# Side-chain changes in an antibody Fv designed against Cas2

The target is the CRISPR-associated endoribonuclease Cas2 from Halarcobacter anaerophilus.

Target sequence: MKKNSFRIMWIIAAFDLPTDTPKERKAYREFRKKLLENGFNMFQFSIYLKHVPTFAKAKAVTKKIEKDIPKDGSVVFFYLTDKQFGMTDNFIGEKKSNDELPQHTQLLMF

Starting heavy (HC) and light (LC) variable domains, each numbered sequentially: VH: QVQLVQSGGGVVQPRRSLRLSCAASGFTFSKYDMHWVRQAPGKGLEWVAVIDSLGGTTYYADSVKGRFTVSRDNSKNTLYLQMNSLRAEDTSVYYCARRVVLKLSDGTLANALDTWGQGTLVTVSS VL: QPVLTQPPSASGSPGQRVTISCSGSSSNIGVDGVNWYQQLPGTAPKLLIYSNNNRPSGVPDRFSGSKSGTSASLAISGLQSEDEAVYYCAAWGDIPTDAVVFGGGTKLTVL

Modelled complex:
Amino acid sequence: MKKNSFRIMWIIAAFDLPTDTPKERKAYREFRKKLLENGFNMFQFSIYLKHVPTFAKAKAVTKKIEKDIPKDGSVVFFYLTDKQFGMTDNFIGEKKSNDELPQHTQLLMF
Amino acid sequence: QVQLVQSGGGVVQPRRSLRLSCAASGFTFSKYDMHWVRQAPGKGLEWVAVIDSLGGTTYYADSVKGRFTVSRDNSKNTLYLQMNSLRAEDTSVYYCARRVVLKLSDGTLANALDTWGQGTLVTVSS
Amino acid sequence: QPVLTQPPSASGSPGQRVTISCSGSSSNIGVDGVNWYQQLPGTAPKLLIYSNNNRPSGVPDRFSGSKSGTSASLAISGLQSEDEAVYYCAAWGDIPTDAVVFGGGTKLTVL
């Protein structure tokens, strides 16, 4: 077991949920609310992030959310260590920006 | 520095088309989601559309869905709004705006429309 | 019916403190941050407050924001004539086809 197994984790919730009917919109609303209530924040449309202290805590959070996953559409959870998240790059085609995001920053995102 | 400069407005007849442009400078355009927001004369702000940083995902307000198409050309640092089948109720000043994500000191993320274009008037009348 | 409700107008004299309310729901203000935009006459909106109570660089500290439950408030102390504008609260919408929801706006008059 490595010491970094006690390090901070990230959960990335990536989802694609339909919104064409009132029932679908209600399901979307409830799922988004559940993510926010559990400390996720929006990063991009349908990509929400949460910082957690351990993998065990990360799994507990997503297990709690599983109950509210709509039947239609898809939801995926990615689990990254803090180190793996820090290695995340944003690319545009043929080159990588030195100022990852956003140019107007008070704190760096990546 | 960070700047959004809009063009392409004007007076058009109902059921005709118009394309708006929003040219970005002073930042890496391809890293940011872009929004269109409109304001009818004497009225409040109404969200219209969004396109993600790479152009793969778009969403529209119900009032414009099927008639308006948002697009971007990241090689030209330009955002577009194609407006088809225009109606009198589409008469508005149209703004482009950049979404930013900021990490706060407590680790949470804040989202805002931090930079807006100057606005482009579209008038739909016969 | 607006998702976020603001009074249509507010007024105050120079030097006074004025507050502008914004009422939302458990699905927007109750679980997410509130932004405030200032629109001076004839200009584009400008980000004034983000995430309830944060000021961008260049916004005077006499502007402040707060949130309690499903309601938010913008306060302007030491009111000045250049504060005459329309103020919009905004939240991220709870479905993607309504991605940003704006309040109806409050026209502030400086007497």

All structures and effects described here come from comparing computed models of the complex, and none is measured.

## HC p.Ser30Phe, HC p.Asn111Leu and LC p.Tyr50Asn

Combining HC p.Ser30Phe, HC p.Asn111Leu and LC p.Tyr50Asn is predicted to be severely damaging, leaving no reliable binding geometry. Of the original residues, only HC Asn111, in CDR-H3, engages the target steadily, packing against target Met42 and hydrogen-bonding to its backbone. Leucine's side chain cannot form that bond, a plausible but unisolated cause.

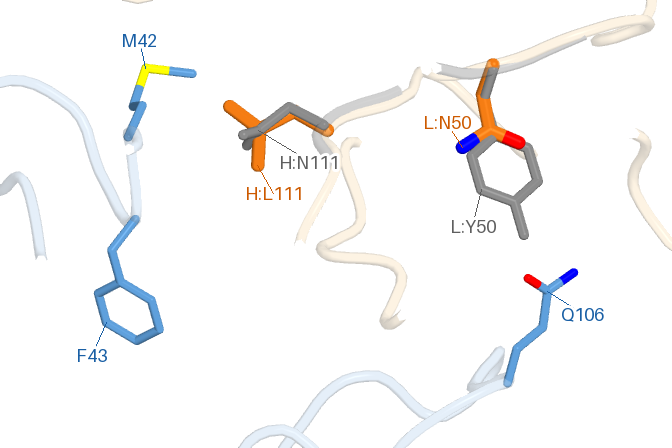
HC p.Asn111Leu and LC p.Tyr50Asn with target Met42, Phe43 and Gln106 (old side chains gray, new ones orange, target residues blue). Dashes in these pictures mark polar contacts in a single prediction; the description keeps to bonds found in a majority of the models.

## LC p.Val31Leu

LC p.Val31Leu, in CDR-L1, is predicted to be tolerated. Like valine, leucine rests against Lys33, Leu36 and Glu37 of a target helix, which apparently accommodates either aliphatic residue. The binder shifts, losing hydrogen bonds to target Arg32 and Lys33 and packing with target Leu107. The parent sequence, meaning the best so far, is retained.

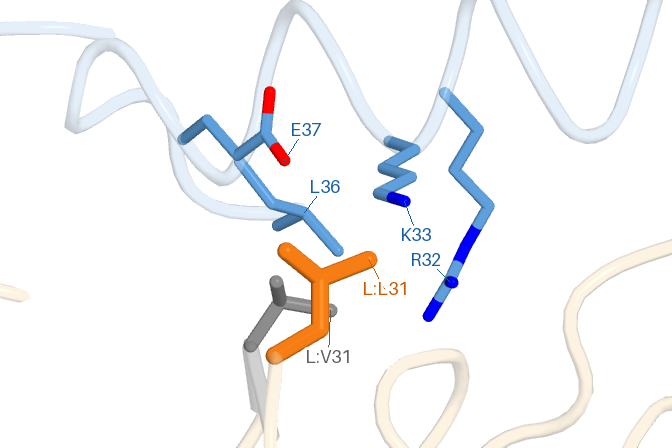
LC p.Val31Leu beside target Arg32, Lys33, Leu36 and Glu37.

## HC p.Phe27Leu, HC p.Thr28Ile and LC p.Pro56Thr

Together, HC p.Phe27Leu, HC p.Thr28Ile and LC p.Pro56Thr are predicted to be tolerated, but are not adopted. The original residues only graze the target, and among their replacements only HC Ile28 brushes it, at Lys95. These peripheral positions seem to contribute little, although the binder moves and HC Lys103 leaves target Leu107.

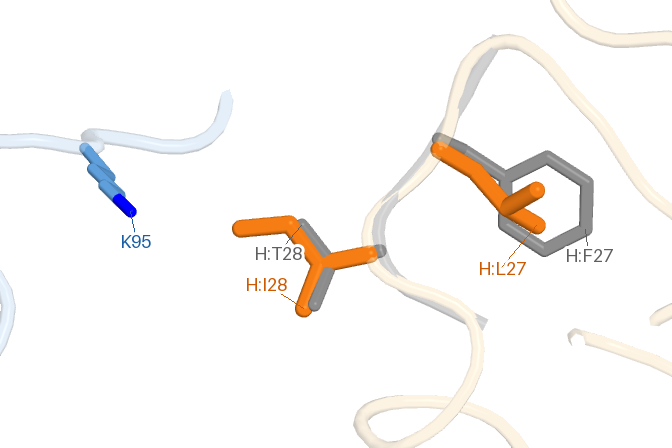
HC p.Thr28Ile and HC p.Phe27Leu with target Lys95.

## LC p.Trp92Ser and LC p.Pro96Lys

The CDR-L3 pair LC p.Trp92Ser and LC p.Pro96Lys is predicted to be highly damaging, and the binder cannot be placed with confidence. In the parent sequence, LC Trp92 lies against target Met42 and LC Pro96 against target Tyr28. Both changes replace a ring with a polar side chain, probably sacrificing hydrophobic packing.

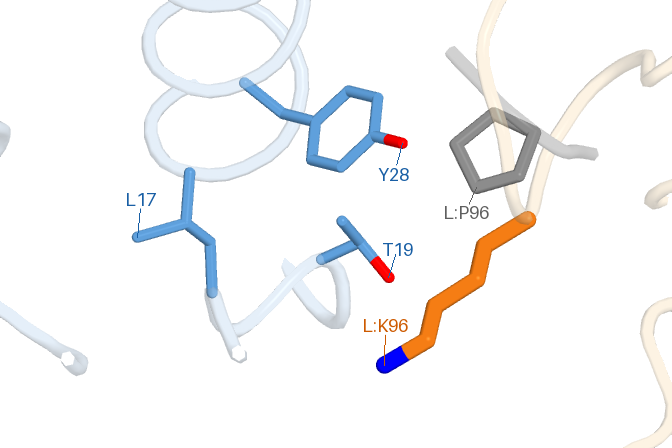
LC p.Pro96Lys with target Leu17, Thr19 and Tyr28.

## HC p.Phe27Met, HC p.Leu109His and LC p.Pro96Ile

With HC p.Phe27Met, HC p.Leu109His and LC p.Pro96Ile, the predicted effect is severely damaging and the docking is uncertain. HC Phe27 is marginal, but HC Leu109 packs against target Asn41 and Leu49, a site that may disfavor polar histidine. Isoleucine keeps LC position 96 hydrophobic while removing proline's backbone constraint, so either of these two changes could be responsible.

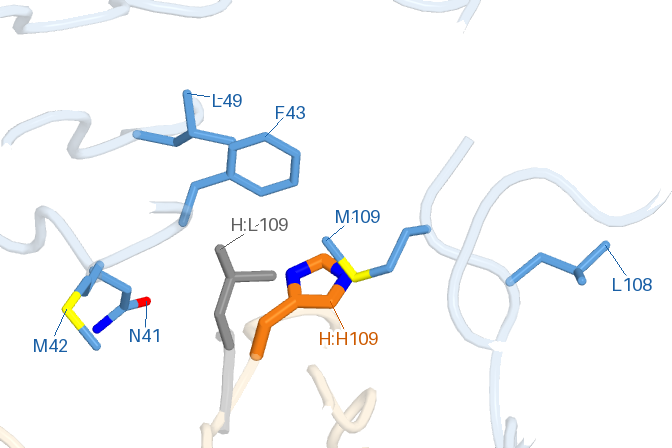
HC p.Leu109His with target Asn41, Met42, Phe43 and Leu49.

## HC p.Phe27Ser and LC p.Pro96Leu

Pairing HC p.Phe27Ser with LC p.Pro96Leu is also predicted to be strongly damaging, with no dependable placement. Leucine may be unable to reproduce proline's compact fit against target Tyr28. HC Phe27 scarcely reaches the target, but serine there could disturb the fold of CDR-H1.

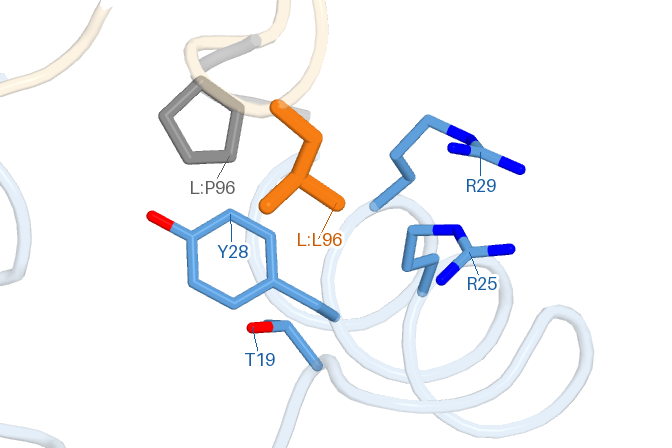
LC p.Pro96Leu with target Thr19, Arg25, Tyr28 and Arg29.

## LC p.Asp32Leu and LC p.Arg55Ile

The variant carrying LC p.Asp32Leu and LC p.Arg55Ile is predicted to be damaging, and its orientation is unresolved. LC Asp32 normally forms a salt bridge with target Arg32 and packs against target Leu36, whereas LC Arg55 only skims target Gln106. Losing the carboxylate that faces the basic helix is the likelier explanation.

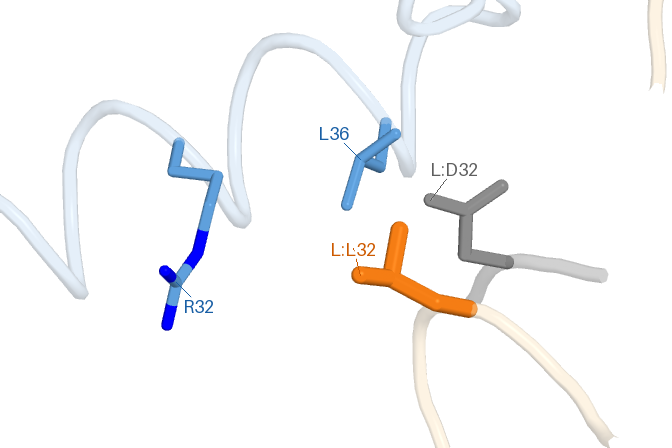
LC p.Asp32Leu beside target Arg32 and Leu36.

## LC p.Ala99Gly

LC p.Ala99Gly, in CDR-L3, is predicted to be advantageous and enters the parent sequence. Alanine packs against target Phe45, while glycine makes no persistent contact. The binder shifts and LC Pro96 reaches Phe45 instead, although the backbones of LC Ser27 and Gly93 lose their hydrogen bonds to target Arg32. Removing the methyl group may let the loop settle better around the aromatic ring.

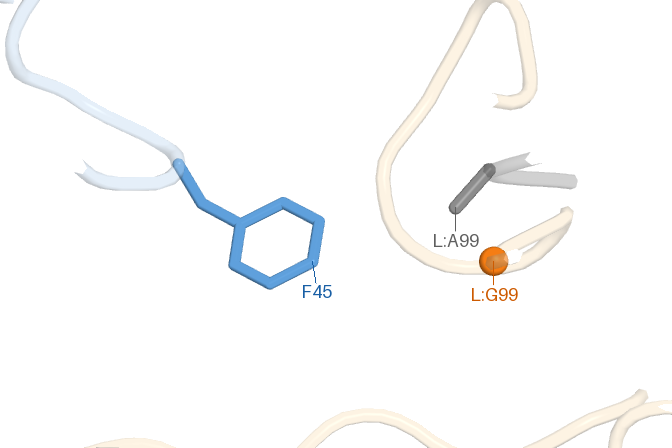
LC p.Ala99Gly beside target Phe45.

## HC p.Gly55Arg and HC p.Gly107Ala

Introducing HC p.Gly55Arg with HC p.Gly107Ala is predicted to be advantageous, and both are carried forward. In CDR-H3, HC Gly107 only brushes target Trp10, whereas alanine packs against target His51 as the binder repositions. Neither residue at HC position 55 makes steady contact. The added methyl group is thus the more evident explanation, though it is not tested alone.

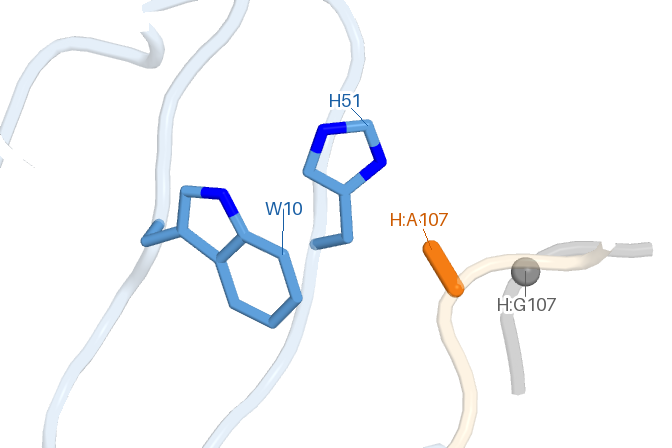
HC p.Gly107Ala with target Trp10 and His51.

## HC p.Asp33Asn, HC p.Val101Pro and LC p.Pro96Glu

In combination, HC p.Asp33Asn, HC p.Val101Pro and LC p.Pro96Glu are predicted to be severely damaging, yielding no trustworthy complex. Both original HC residues touch the target only lightly, but LC Pro96 now packs against target Tyr28 and Phe45. A carboxylate probably suits these aromatic rings poorly, and the new proline could also distort CDR-H3.

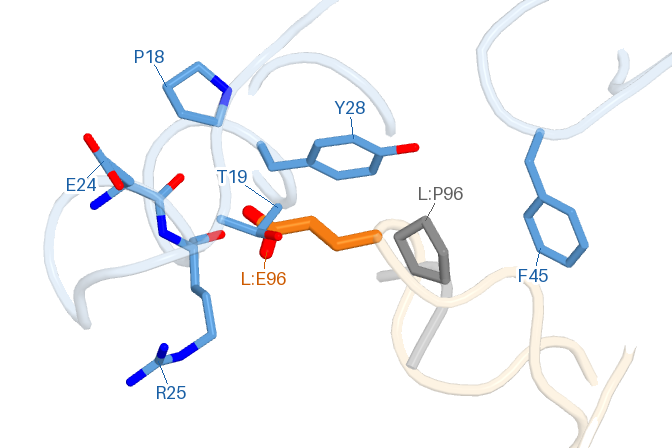
LC p.Pro96Glu with target Glu24, Arg25, Tyr28 and Phe45.

## HC p.Tyr59Met, HC p.Leu109Gln and HC p.Asn111Val

For HC p.Tyr59Met, HC p.Leu109Gln and HC p.Asn111Val together, the prediction is highly damaging, with no secure binding mode. The variant removes an aromatic partner of target Phe45, makes the side chain facing target Phe43 and Leu49 polar, and deletes the amide that bonds to the target Met42 backbone. Any of these losses could matter.

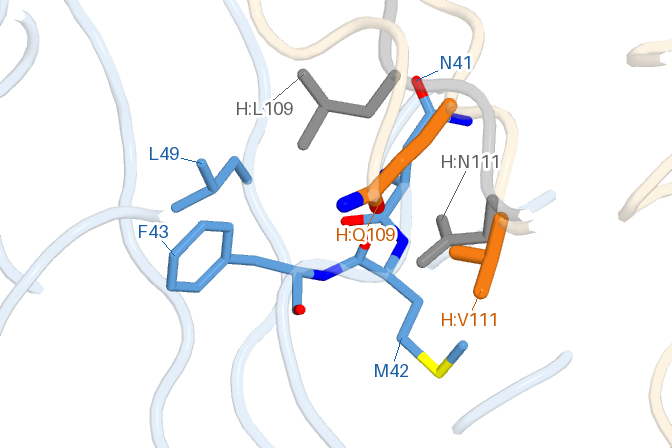
HC p.Leu109Gln and HC p.Asn111Val with target Asn41, Met42, Phe43 and Leu49.

## HC p.Val100Ile, HC p.Lys103Arg and LC p.Val31Leu

The set of HC p.Val100Ile, HC p.Lys103Arg and LC p.Val31Leu is predicted to be advantageous and defines the new parent sequence. HC Arg103 keeps lysine's packing against target Trp10, a ring well suited to a flat guanidinium group, and adds a backbone-to-backbone hydrogen bond with target Thr105. HC Ile100 newly grazes target Gln106. LC Leu31 adds target Lys33 to its contacts, and LC Ser27 regains its bond to target Arg32. Since LC p.Val31Leu alone is neutral in the starting sequence, the gain may involve the HC changes or the altered background.

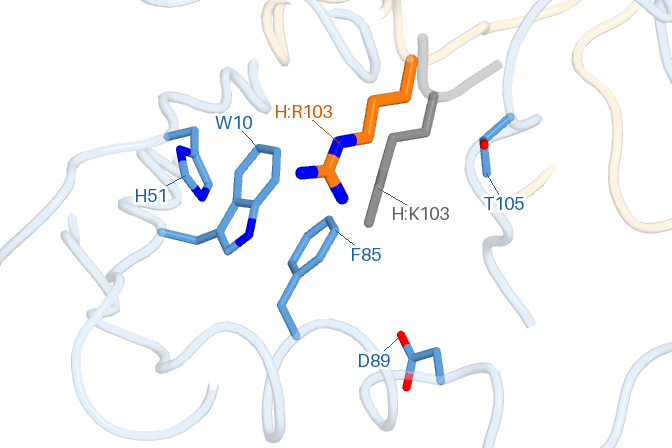
HC p.Lys103Arg with target Trp10, His51 and Thr105.

## HC p.Gly26Ser, HC p.Asp114Glu and LC p.Ser27Pro

Adding HC p.Gly26Ser, HC p.Asp114Glu and LC p.Ser27Pro is predicted to be damaging. Neither HC position has stable target contacts before or after. In CDR-L1, the bonds from LC position 27 to target Arg32 and from LC Ser26 to target Lys33 disappear, as does LC Leu31's contact with target Glu37. Proline plausibly reshapes the loop, and new packing between LC Asn28 and target Lys33 appears not to compensate.

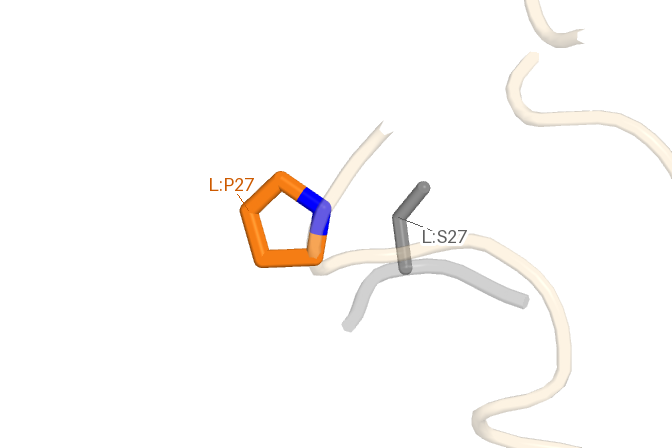
LC p.Ser27Pro, with no target residue near enough to be drawn.

## HC p.Val101Ser, HC p.Ser105Lys and LC p.Ser26Gly

Jointly, HC p.Val101Ser, HC p.Ser105Lys and LC p.Ser26Gly are predicted to be severely damaging. HC Val101 now packs against target Leu107 and bonds to it backbone to backbone, while serine does neither. HC position 105 loses a glancing contact, and LC position 26 its hydrogen bond to target Lys33. The binder shifts, gaining packing elsewhere but losing its links to target Trp10, Thr105 and the bond to target Asn41. Valine's branched, nonpolar side chain may help hold CDR-H3 in register.

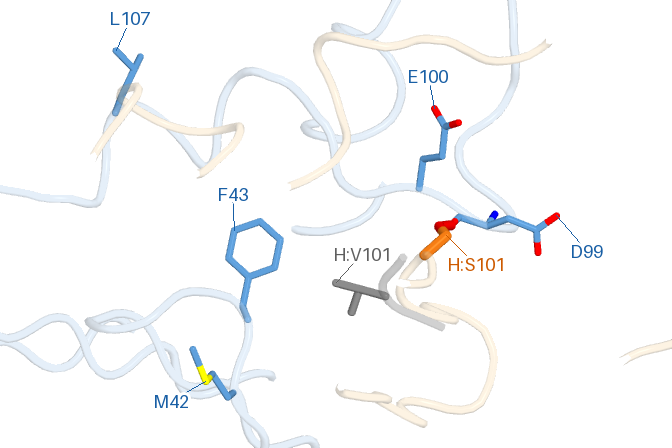
HC p.Val101Ser with target Met42, Phe43 and Leu107.

## HC p.Leu54Asn

HC p.Leu54Asn, in CDR-H2, is predicted to be tolerated, and the parent sequence stands. Leucine packs against the target's terminal Phe110, whereas asparagine merely skims target Gln44. This hydrophobic contact therefore appears dispensable.

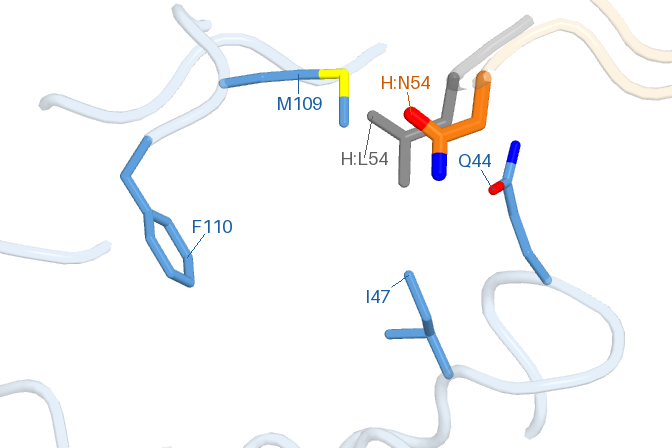
HC p.Leu54Asn with target Gln44, Ile47, Met109 and Phe110.

## The resulting design and what the predictions favor

The best design carries HC p.Gly55Arg, p.Val100Ile, p.Lys103Arg and p.Gly107Ala, with LC p.Val31Leu and p.Ala99Gly. It is predicted to be greatly improved over the start, with a confidently modelled interface.

Final sequence: VH: QVQLVQSGGGVVQPRRSLRLSCAASGFTFSKYDMHWVRQAPGKGLEWVAVIDSLRGTTYYADSVKGRFTVSRDNSKNTLYLQMNSLRAEDTSVYYCARRIVLRLSDATLANALDTWGQGTLVTVSS VL: QPVLTQPPSASGSPGQRVTISCSGSSSNIGLDGVNWYQQLPGTAPKLLIYSNNNRPSGVPDRFSGSKSGTSASLAISGLQSEDEAVYYCAAWGDIPTDGVVFGGGTKLTVL

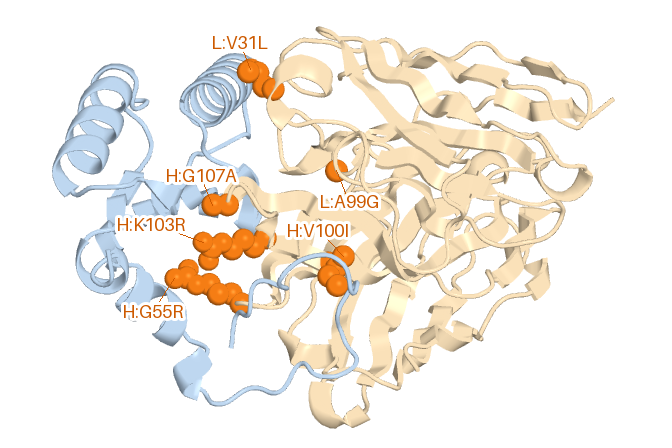
The final complex, with the target pale blue, the binder pale orange and changed side chains as orange spheres.

Along the target's strands, the predictions favor a CDR-H3 that combines packing with hydrogen bonds to backbone. HC Leu109 covers target Phe43, Leu49 and Leu107, while HC Arg99 and Asn111 bond to the backbones of target Phe43 and Met42. HC Val101 and Arg103 pair with the target's tail at Leu107 and Thr105, and HC Arg103 and the small Ala107 meet target Trp10 and His51.

Target Phe45 favors nonpolar and aromatic partners, namely HC Val50 and Tyr59 and LC Trp92 and Pro96, with glycine preferred over alanine at LC position 99. The target helix favors carboxylates near Arg32 (LC Asp32 and Asp94), an aliphatic residue against Leu36 (LC position 31), and LC Ser26 and Ser27 as hydrogen-bond partners.

The predictions argue against replacing LC Pro96, placing polar residues at HC position 109, making HC Asn111 or LC Asp32 hydrophobic, and substituting serine or proline for HC Val101 or proline for LC Ser27. Each caution rests on variants with several changes, so individual contributions remain inferred.